User: A tyrosine sits on the strand of a Fusobacterium phosphoesterase where a 65-residue minibinder is modelled to dock.

The target sequence is: MKILFITDSHRHFSFLVEMMEKEKPQRVFAMGDYTKDFEELSYLYSEIPFEIVKGNCDFWDSHFSEEKIIFLEGKRIFLTHGHLYGVKSSYDSLREMGRKMKCDIILFGHTHREFLEEKDMILANPGAAQDGKYGILDLQKEK

The starting binder is: SPPPRIILGMNLPGLVEEIARESDVETAEELYELVVESLEERGEEVTPELRERARAFAERRIARR

Predicted complex (target, then binder):
């Protein structure tokens, strides 16, 4: 299963369309800033499931939650923008929360910096979509 | 379970912008050449269509400076 994960679009809608057309994902996970961009993208790609959480710039958007846990292909996936966990200072609080919730994967944003840590739990920030950056998560079925 | 695989990617205009910021190139042709080199290093198949798009983005980026 091919999942596009994106964050921090900040009105760069055409970049999101380009990512969708290049990667042709089966699902999209969006980690906020701006939820309106991701919502509009979901209307354009209405046959593709979207999971959208709010960023710090989306505080007014009552339609989306601050965070989500998604269960998919035997994995627990935590979606958060990261601003509630102080990710600009340290990843320790976010790691601690993911461990407490027994997550396999945490996807976050906010810092506009690519980050990938693959230990007992995966911690990933794809970088900002406004900079053309994104991530692909490939989940394979259990045999 | 098989382990999940994560790949961090960049779309073409983002790659052009990153290279333009990180290099001291002054012409669209120089920027284009670095972009193609980067695509090849990333394992991308660089088709004629991709070259044409890369050149167009490099030209627009240099024109904006």
């Amino acid at each position: 299963m091919k999942i596009l994960f994106i964050t921090d679009s900040h009105r760069h809608f055409s970049f999101l369309v380009e990512m969708m057309e290049k990667e042709k994902p089966q699902r999209v996970f969006a980690m906020g800033d701006y939820t309106k961009d991701f919502e509009e993208l979901s209307y354009l790609y209405s046959e593709i499931p979207f999971e959208i959480v709010k960023g710090n710039c989306d505080f007014w958007d009552s339609h989306f939650s601050e965070e989500k846990i998604i269960f998919l292909e035997g994995k627990r996936i935590f979606l958060t923008h990261g601003h509630l966990y102080g990710v600009k200072s340290s990843y320790d609080s976010l790691r601690e929360m993911g461990r407490k919730m027994k997550c396999d994967i945490i996807l976050f944003g906010h810092t506009h910096r690519e980050f990938l840590e693959e230990k007992d739990m995966i911690l990933a920030n794809p970088g900002a979509a406004q900079d053309g950056k994104y991530g692909i998560l490939d989940l394979q079925k259990e045999k | 379970s098989p382990p999940p695989r994560i790949i961090l990617g960049m779309n073409l205009p983002g790659l052009v912008e990153e290279i333009a910021r990180e290099s001291d190139v002054e012409t669209a042709e120089e920027l284009y050449e670095l972009v193609v080199e980067s695509l090849e290093e990333r394992g991308e198949e660089v088709t004629p269509e991709l070259r044409e798009r890369a050149r167009a983005f490099a030209e627009r980026r240099i024109a904006r400076r």

How do they fit together?

Model: Every complex here is a computed model, so the structures and binding outcomes are predictions, not measurements. That tyrosine is target Y134. The binder lays its first strand alongside it, with R5, I7 and G9 forming backbone hydrogen bonds to target D138, I136 and Y134. Binder P4 and I6 rest on hydrophobic side chains nearby.

User: What does M10Q, written M10->Q, do in that binder strand?

Model: It is predicted to be strongly beneficial. Methionine only leans on target K133, whereas glutamine keeps that contact, adds G132 and hydrogen-bonds to the backbone of D131. Its amide probably suits the polar backbone of this loop. Binder L8 also settles against target F5 and P126, although binder E44 loses its salt bridge to target K22. This candidate becomes the running best.

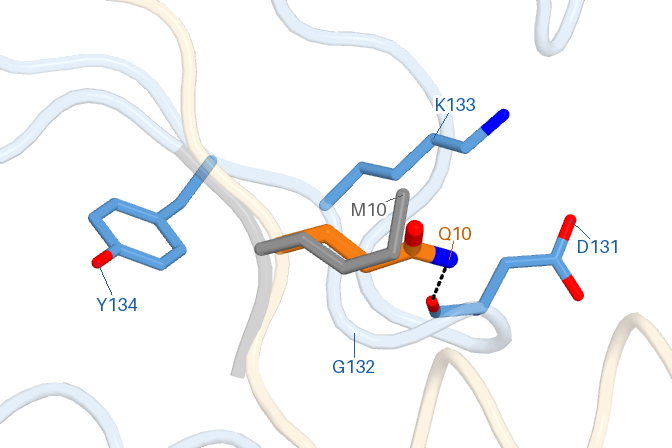
M10->Q is shown near target D131, G132 and K133, with the old side chain gray, the new one orange and target residues blue. Each close-up shows one of several predicted models, with close polar atoms joined by dashes; the description keeps to bonds found in a majority of the models.

User: What about Q10->W at the same position?

Model: This mutation is predicted to be strongly deleterious. Tryptophan loses the hydrogen bond to target D131 and only grazes G132, K133 and their neighbors, while binder L8 comes away from target F5 and P126. The large ring seems unable to replace a well-placed amide, so Q10 stays.

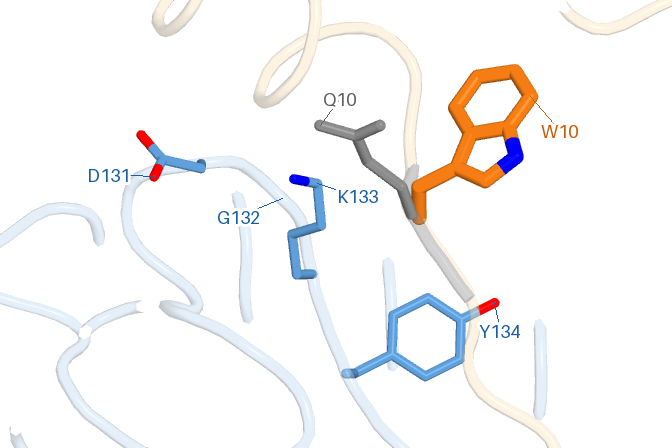
Q10->W is shown beside target D131 through Y134.

User: How does G9->Y in the strand fare with N11->T in the following loop?

Model: The pair is predicted to be beneficial. Tyrosine keeps glycine's backbone bond and adds a ring that lies against target Y134 and I136. Threonine gives up asparagine's hydrogen bonds to target E18 and the F15 backbone, but still touches E18, keeps the backbone bond to G132 and now meets Y134. Better coverage of that tyrosine may explain the gain, though neither mutation can take the credit alone. Both join Q10 in the running best.

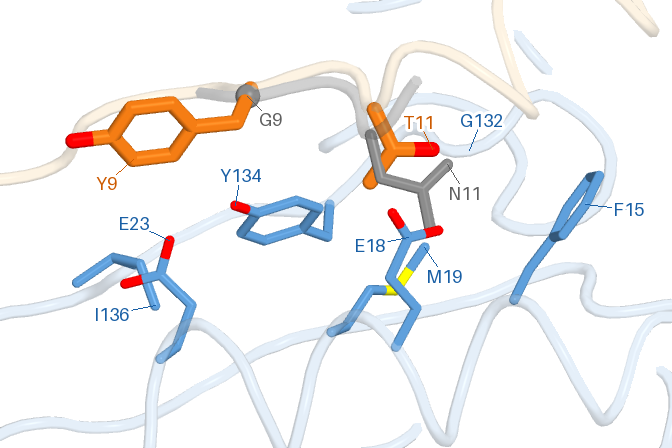
G9->Y and N11->T appear among target F15, E18, G132, Y134 and I136.

User: And S1->N at the binder's tip, together with T11->R?

Model: That candidate is predicted to be deleterious and is dropped. Asparagine adds contacts around target E142, which serine hardly reaches. Arginine forms a salt bridge with target E18, where threonine simply packs, but also brings its positive charge near target K22. Repulsion may outweigh the bridge, although this candidate does not separate the two mutations.

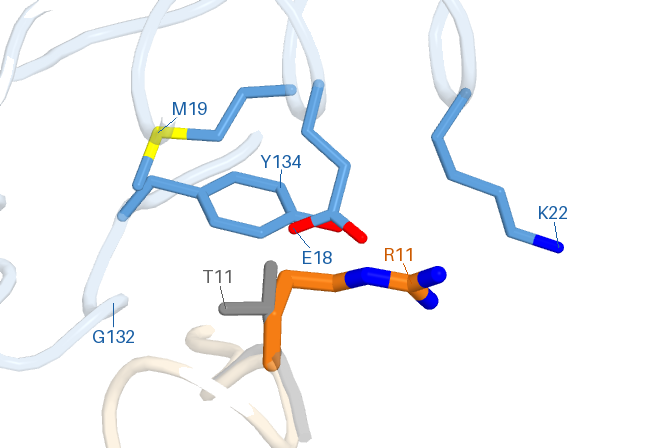
T11->R is shown with target E18, K22, G132 and Y134.

User: What happens with Q10->Y?

Model: A strongly deleterious effect is predicted. Like tryptophan, tyrosine forfeits the bond to the target D131 backbone and makes only glancing contacts with G132, K133 and Y134. Rigid aromatic rings apparently fit this loop poorly, and glutamine remains.

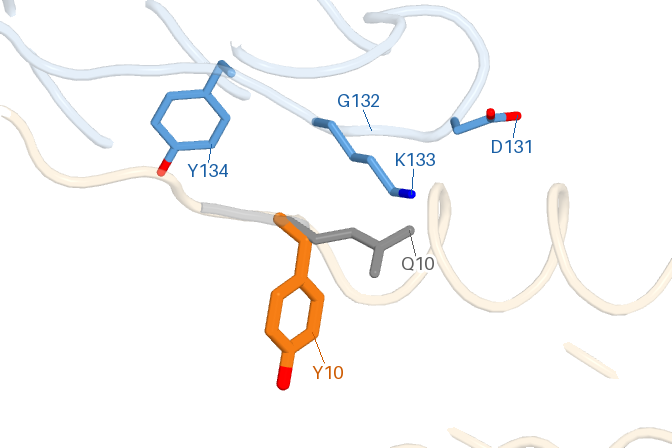
Q10->Y appears next to target D131 through Y134.

User: What about R5->V in the strand and L15->M in the first helix?

Model: Together they are predicted to be neutral, so neither is kept. Valine preserves the bond to target D138, which runs between backbones and needs no particular side chain. Methionine, like leucine, only brushes target D131.

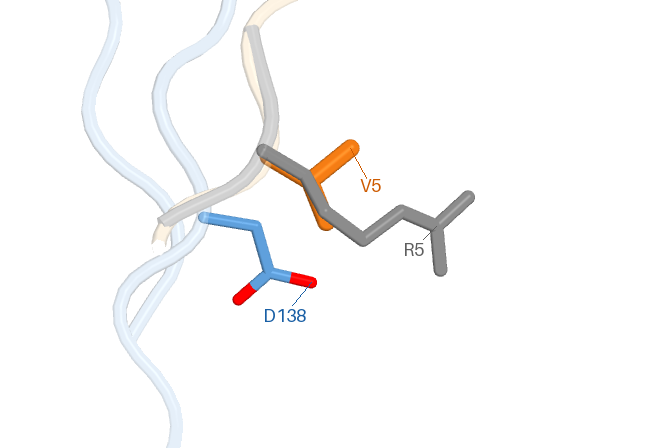
R5->V is shown opposite target D138.

User: Suppose P4->V, just before the strand, comes with R21->T in the first helix?

Model: The combination is predicted to be deleterious. Valine retains proline's contacts with target I105 and I122 and adds K75 and L139. Threonine, however, loses arginine's salt bridge to target D131 and finds no stable partner. That loss is a plausible cause, though the valine could contribute. The running best is unchanged.

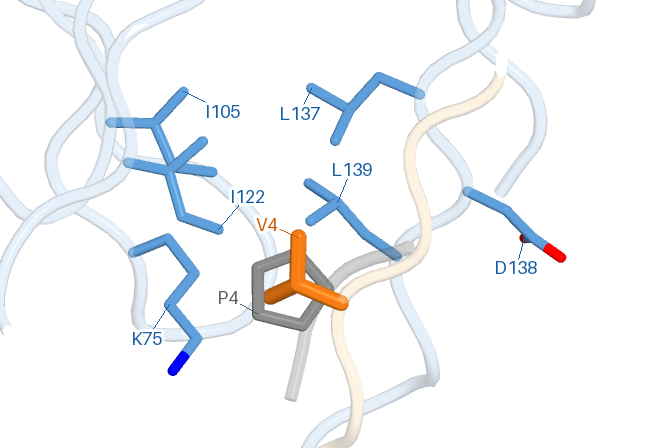
P4->V appears among target K75, I105, I122 and L139.

User: What does R53->H do in the third helix?

Model: It is predicted to be neutral and is not carried forward. Binder R53 pairs with target E18 in the starting model, but has no lasting target contact in the running best, and neither does histidine. A new salt bridge between binder R5 and target D138 brings no evident gain.

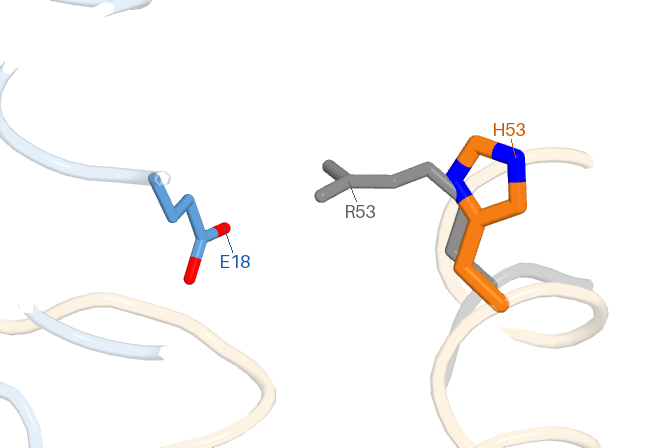
R53->H is shown with target E18.

User: How about two strand mutations, I7->L and Y9->M?

Model: This candidate is predicted to be deleterious. Both positions keep their backbone bonds, but methionine touches only target Y134, where tyrosine also covers I136. A flat ring may span those side chains better. Leucine also generally favors strands less than isoleucine does, so either mutation could be responsible. Binder I7 and Y9 stay.

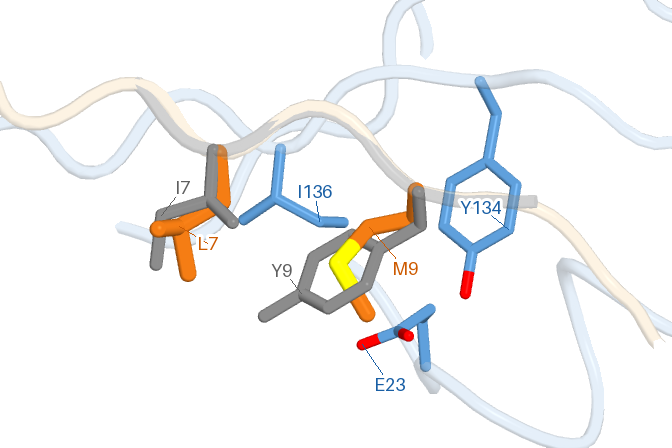
I7->L and Y9->M appear beside target E23, Y134 and I136.

User: What if S1->N is paired with E18->Q in the binder's first helix?

Model: The prediction is neutral, and neither is adopted. Asparagine only skims target E142. Binder E18 forms a salt bridge with target K133 but also lies against the like-charged D131. Glutamine keeps the packing while removing both attraction and repulsion, which may cancel. This also hints that T11->R was the costly partner of S1->N earlier.

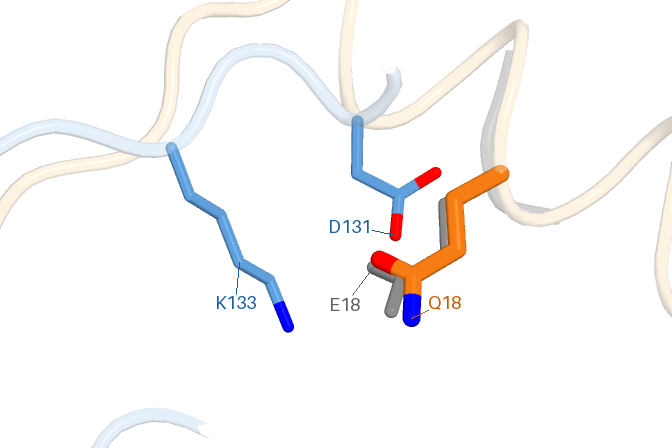
Binder E18->Q is shown near target D131 and K133.

User: And T11->D in the binder's loop?

Model: Aspartate there is predicted to be deleterious. It keeps the backbone bond to target G132 and gains a salt bridge to K22, but approaches the negative target E18 and loses threonine's packing on E18 and Y134. This mirrors arginine: with opposite target charges side by side, either charge on the binder probably meets repulsion. Threonine stays.

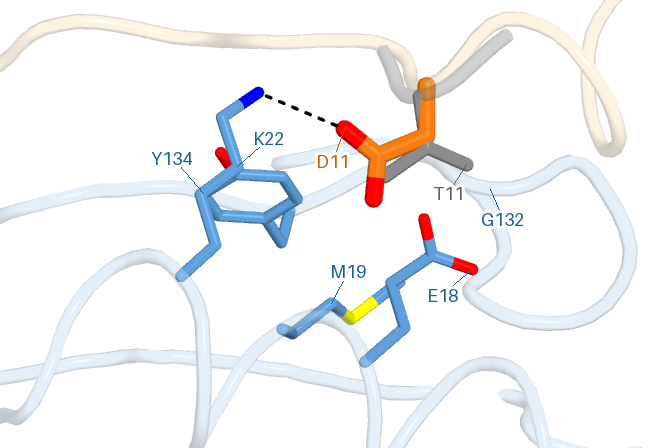
T11->D appears with target E18, K22, G132 and Y134.

User: What comes of Y9->F with E18->G on the binder?

Model: They are predicted to be neutral, leaving the running best in place. Phenylalanine covers target Y134 and I136 as tyrosine does, suggesting that the hydroxyl is dispensable. Glycine sheds both of glutamate's charge interactions and most of its contact with target D131, while binder R21 gains a contact with target Q130.

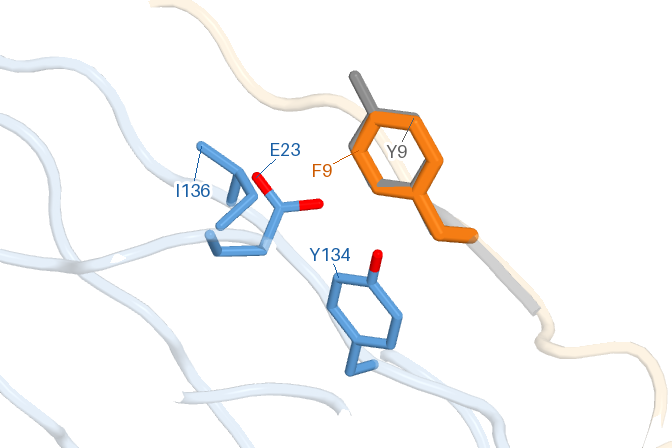
Y9->F is shown beside target E23, Y134 and I136.

User: How does P4->F fare by itself?

Model: It is predicted to be neutral. The ring extends beyond target I105 and I122 to K75, L137 and L139. Binder P3 gains a backbone bond to target Q140 as binder P2 loses its contact there. The broader packing brings no advantage, for reasons the contacts leave unclear, so proline remains.

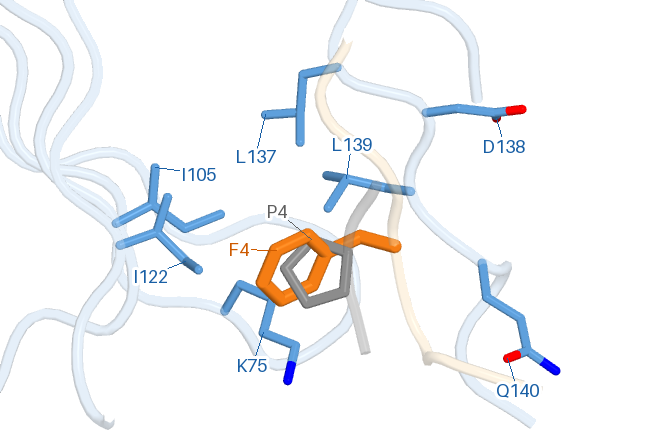
P4->F appears among target K75, I105, I122, L137 and L139.

User: What about E40->R in the second helix?

Model: This charge reversal is predicted to be neutral and is not kept. Neither side chain makes a persistent contact with the target, which likely explains the indifference.

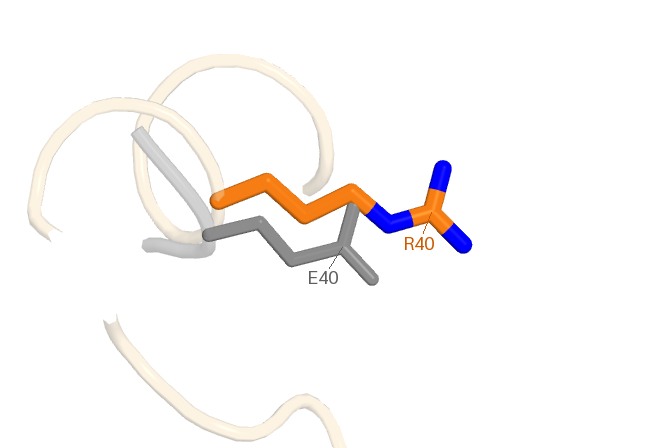
E40->R is shown with no target residue close enough to draw.

User: And S1->K with G14->L in the first helix?

Model: That pair is predicted to be strongly deleterious. Lysine places a positive charge near target K75, which serine only grazes. Leucine presses on target F15, D131 and G132, where glycine makes little contact. Despite new contacts from binder P4 and R42, binder T11 loses its packing on target E18 and Y134, and binder E17 leaves target F15. Leucine may wedge the helix away, though the lysine could share the blame. Both are discarded.

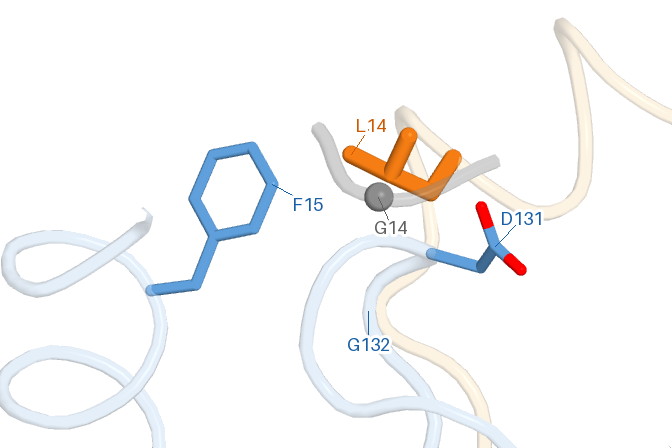
G14->L appears against target F15, D131 and G132.

User: What do L8->F in the strand and T11->L do together?

Model: Their joint effect is predicted to be neutral. Phenylalanine keeps leucine's contacts with target F5 and P126 and reaches further, including E114, F115 and L116. Leucine at binder position 11 retains threonine's partners and adds target F15 and M19, while binder E17 loses F15. These sites seem to accept larger uncharged side chains without rewarding them, so the running best stands.

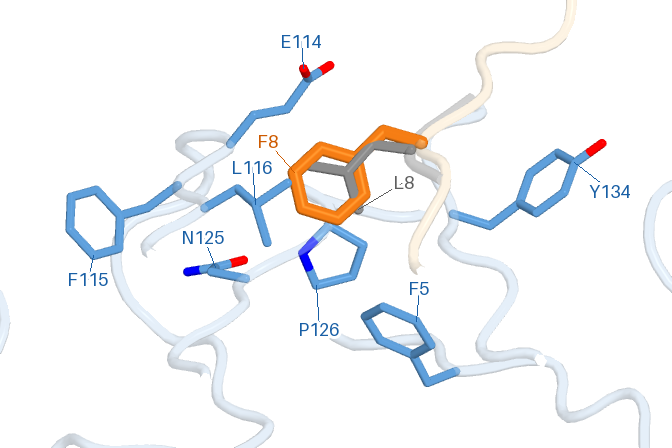
L8->F is shown among target F5, E114, F115, L116 and P126.

User: What does R21->K do?

Model: It is predicted to be deleterious, so arginine stays. Both residues form a salt bridge with target D131, and the contacts alone do not explain the difference. Arginine's longer reach and broad guanidinium group may give better geometry, which would also fit the earlier result involving threonine here.

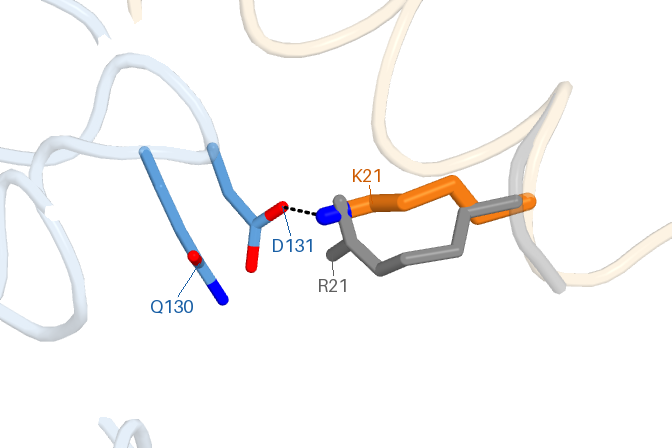
R21->K appears near target Q130 and D131.

User: And E18->M on the binder?

Model: Methionine is predicted to be neutral and is not adopted. It still rests on target D131, but removes both the repulsion there and the salt bridge to K133. As in the glutamine and glycine candidates, these changes appear to balance.

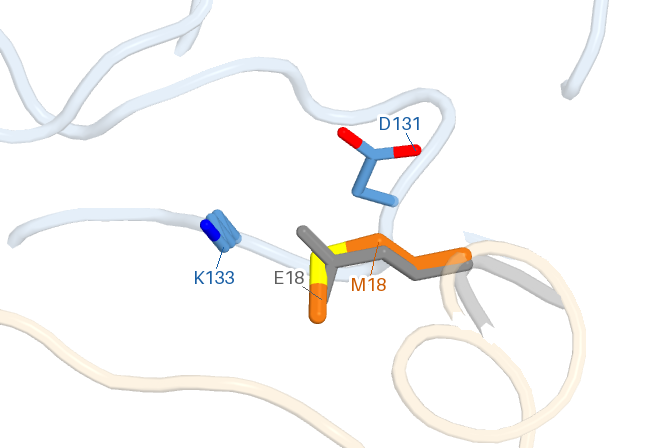
Binder E18->M is shown beside target D131 and K133.

User: Which design comes out best overall?

Model: It is the candidate carrying G9->Y, M10->Q and N11->T, which is predicted to be far better than the start and has a confidently modelled interface.

Its sequence is: SPPPRIILYQTLPGLVEEIARESDVETAEELYELVVESLEERGEEVTPELRERARAFAERRIARR

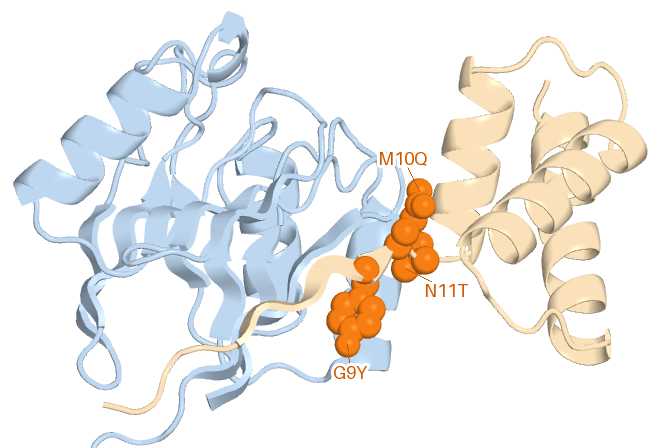
The whole final complex is shown with the target pale blue, the binder pale orange and side chains that differ from the start as orange spheres.

User: What does this target want from a binder?

Model: The predictions favor a strand whose positions 5, 7 and 9 pair with the backbone of target D138, I136 and Y134, supported by nonpolar side chains at binder positions 4, 6 and 8. The clearest preference is glutamine at 10, reaching the target D131 backbone. They also favor arginine at 21 against that aspartate and, less certainly because mutations mostly came in pairs, an aromatic ring at 9, an uncharged residue at 11 and glycine at 14. Binder positions 18, 40 and 53 appear tolerant.

The predictions argue against aromatic rings at binder position 10, a shorter side chain at 21, and probably either charge at 11 or bulk at 14. Enlarging positions 4 and 8 adds contacts without a predicted gain in binding, so they favor precise polar partners and an undisturbed fit over extra packing alone.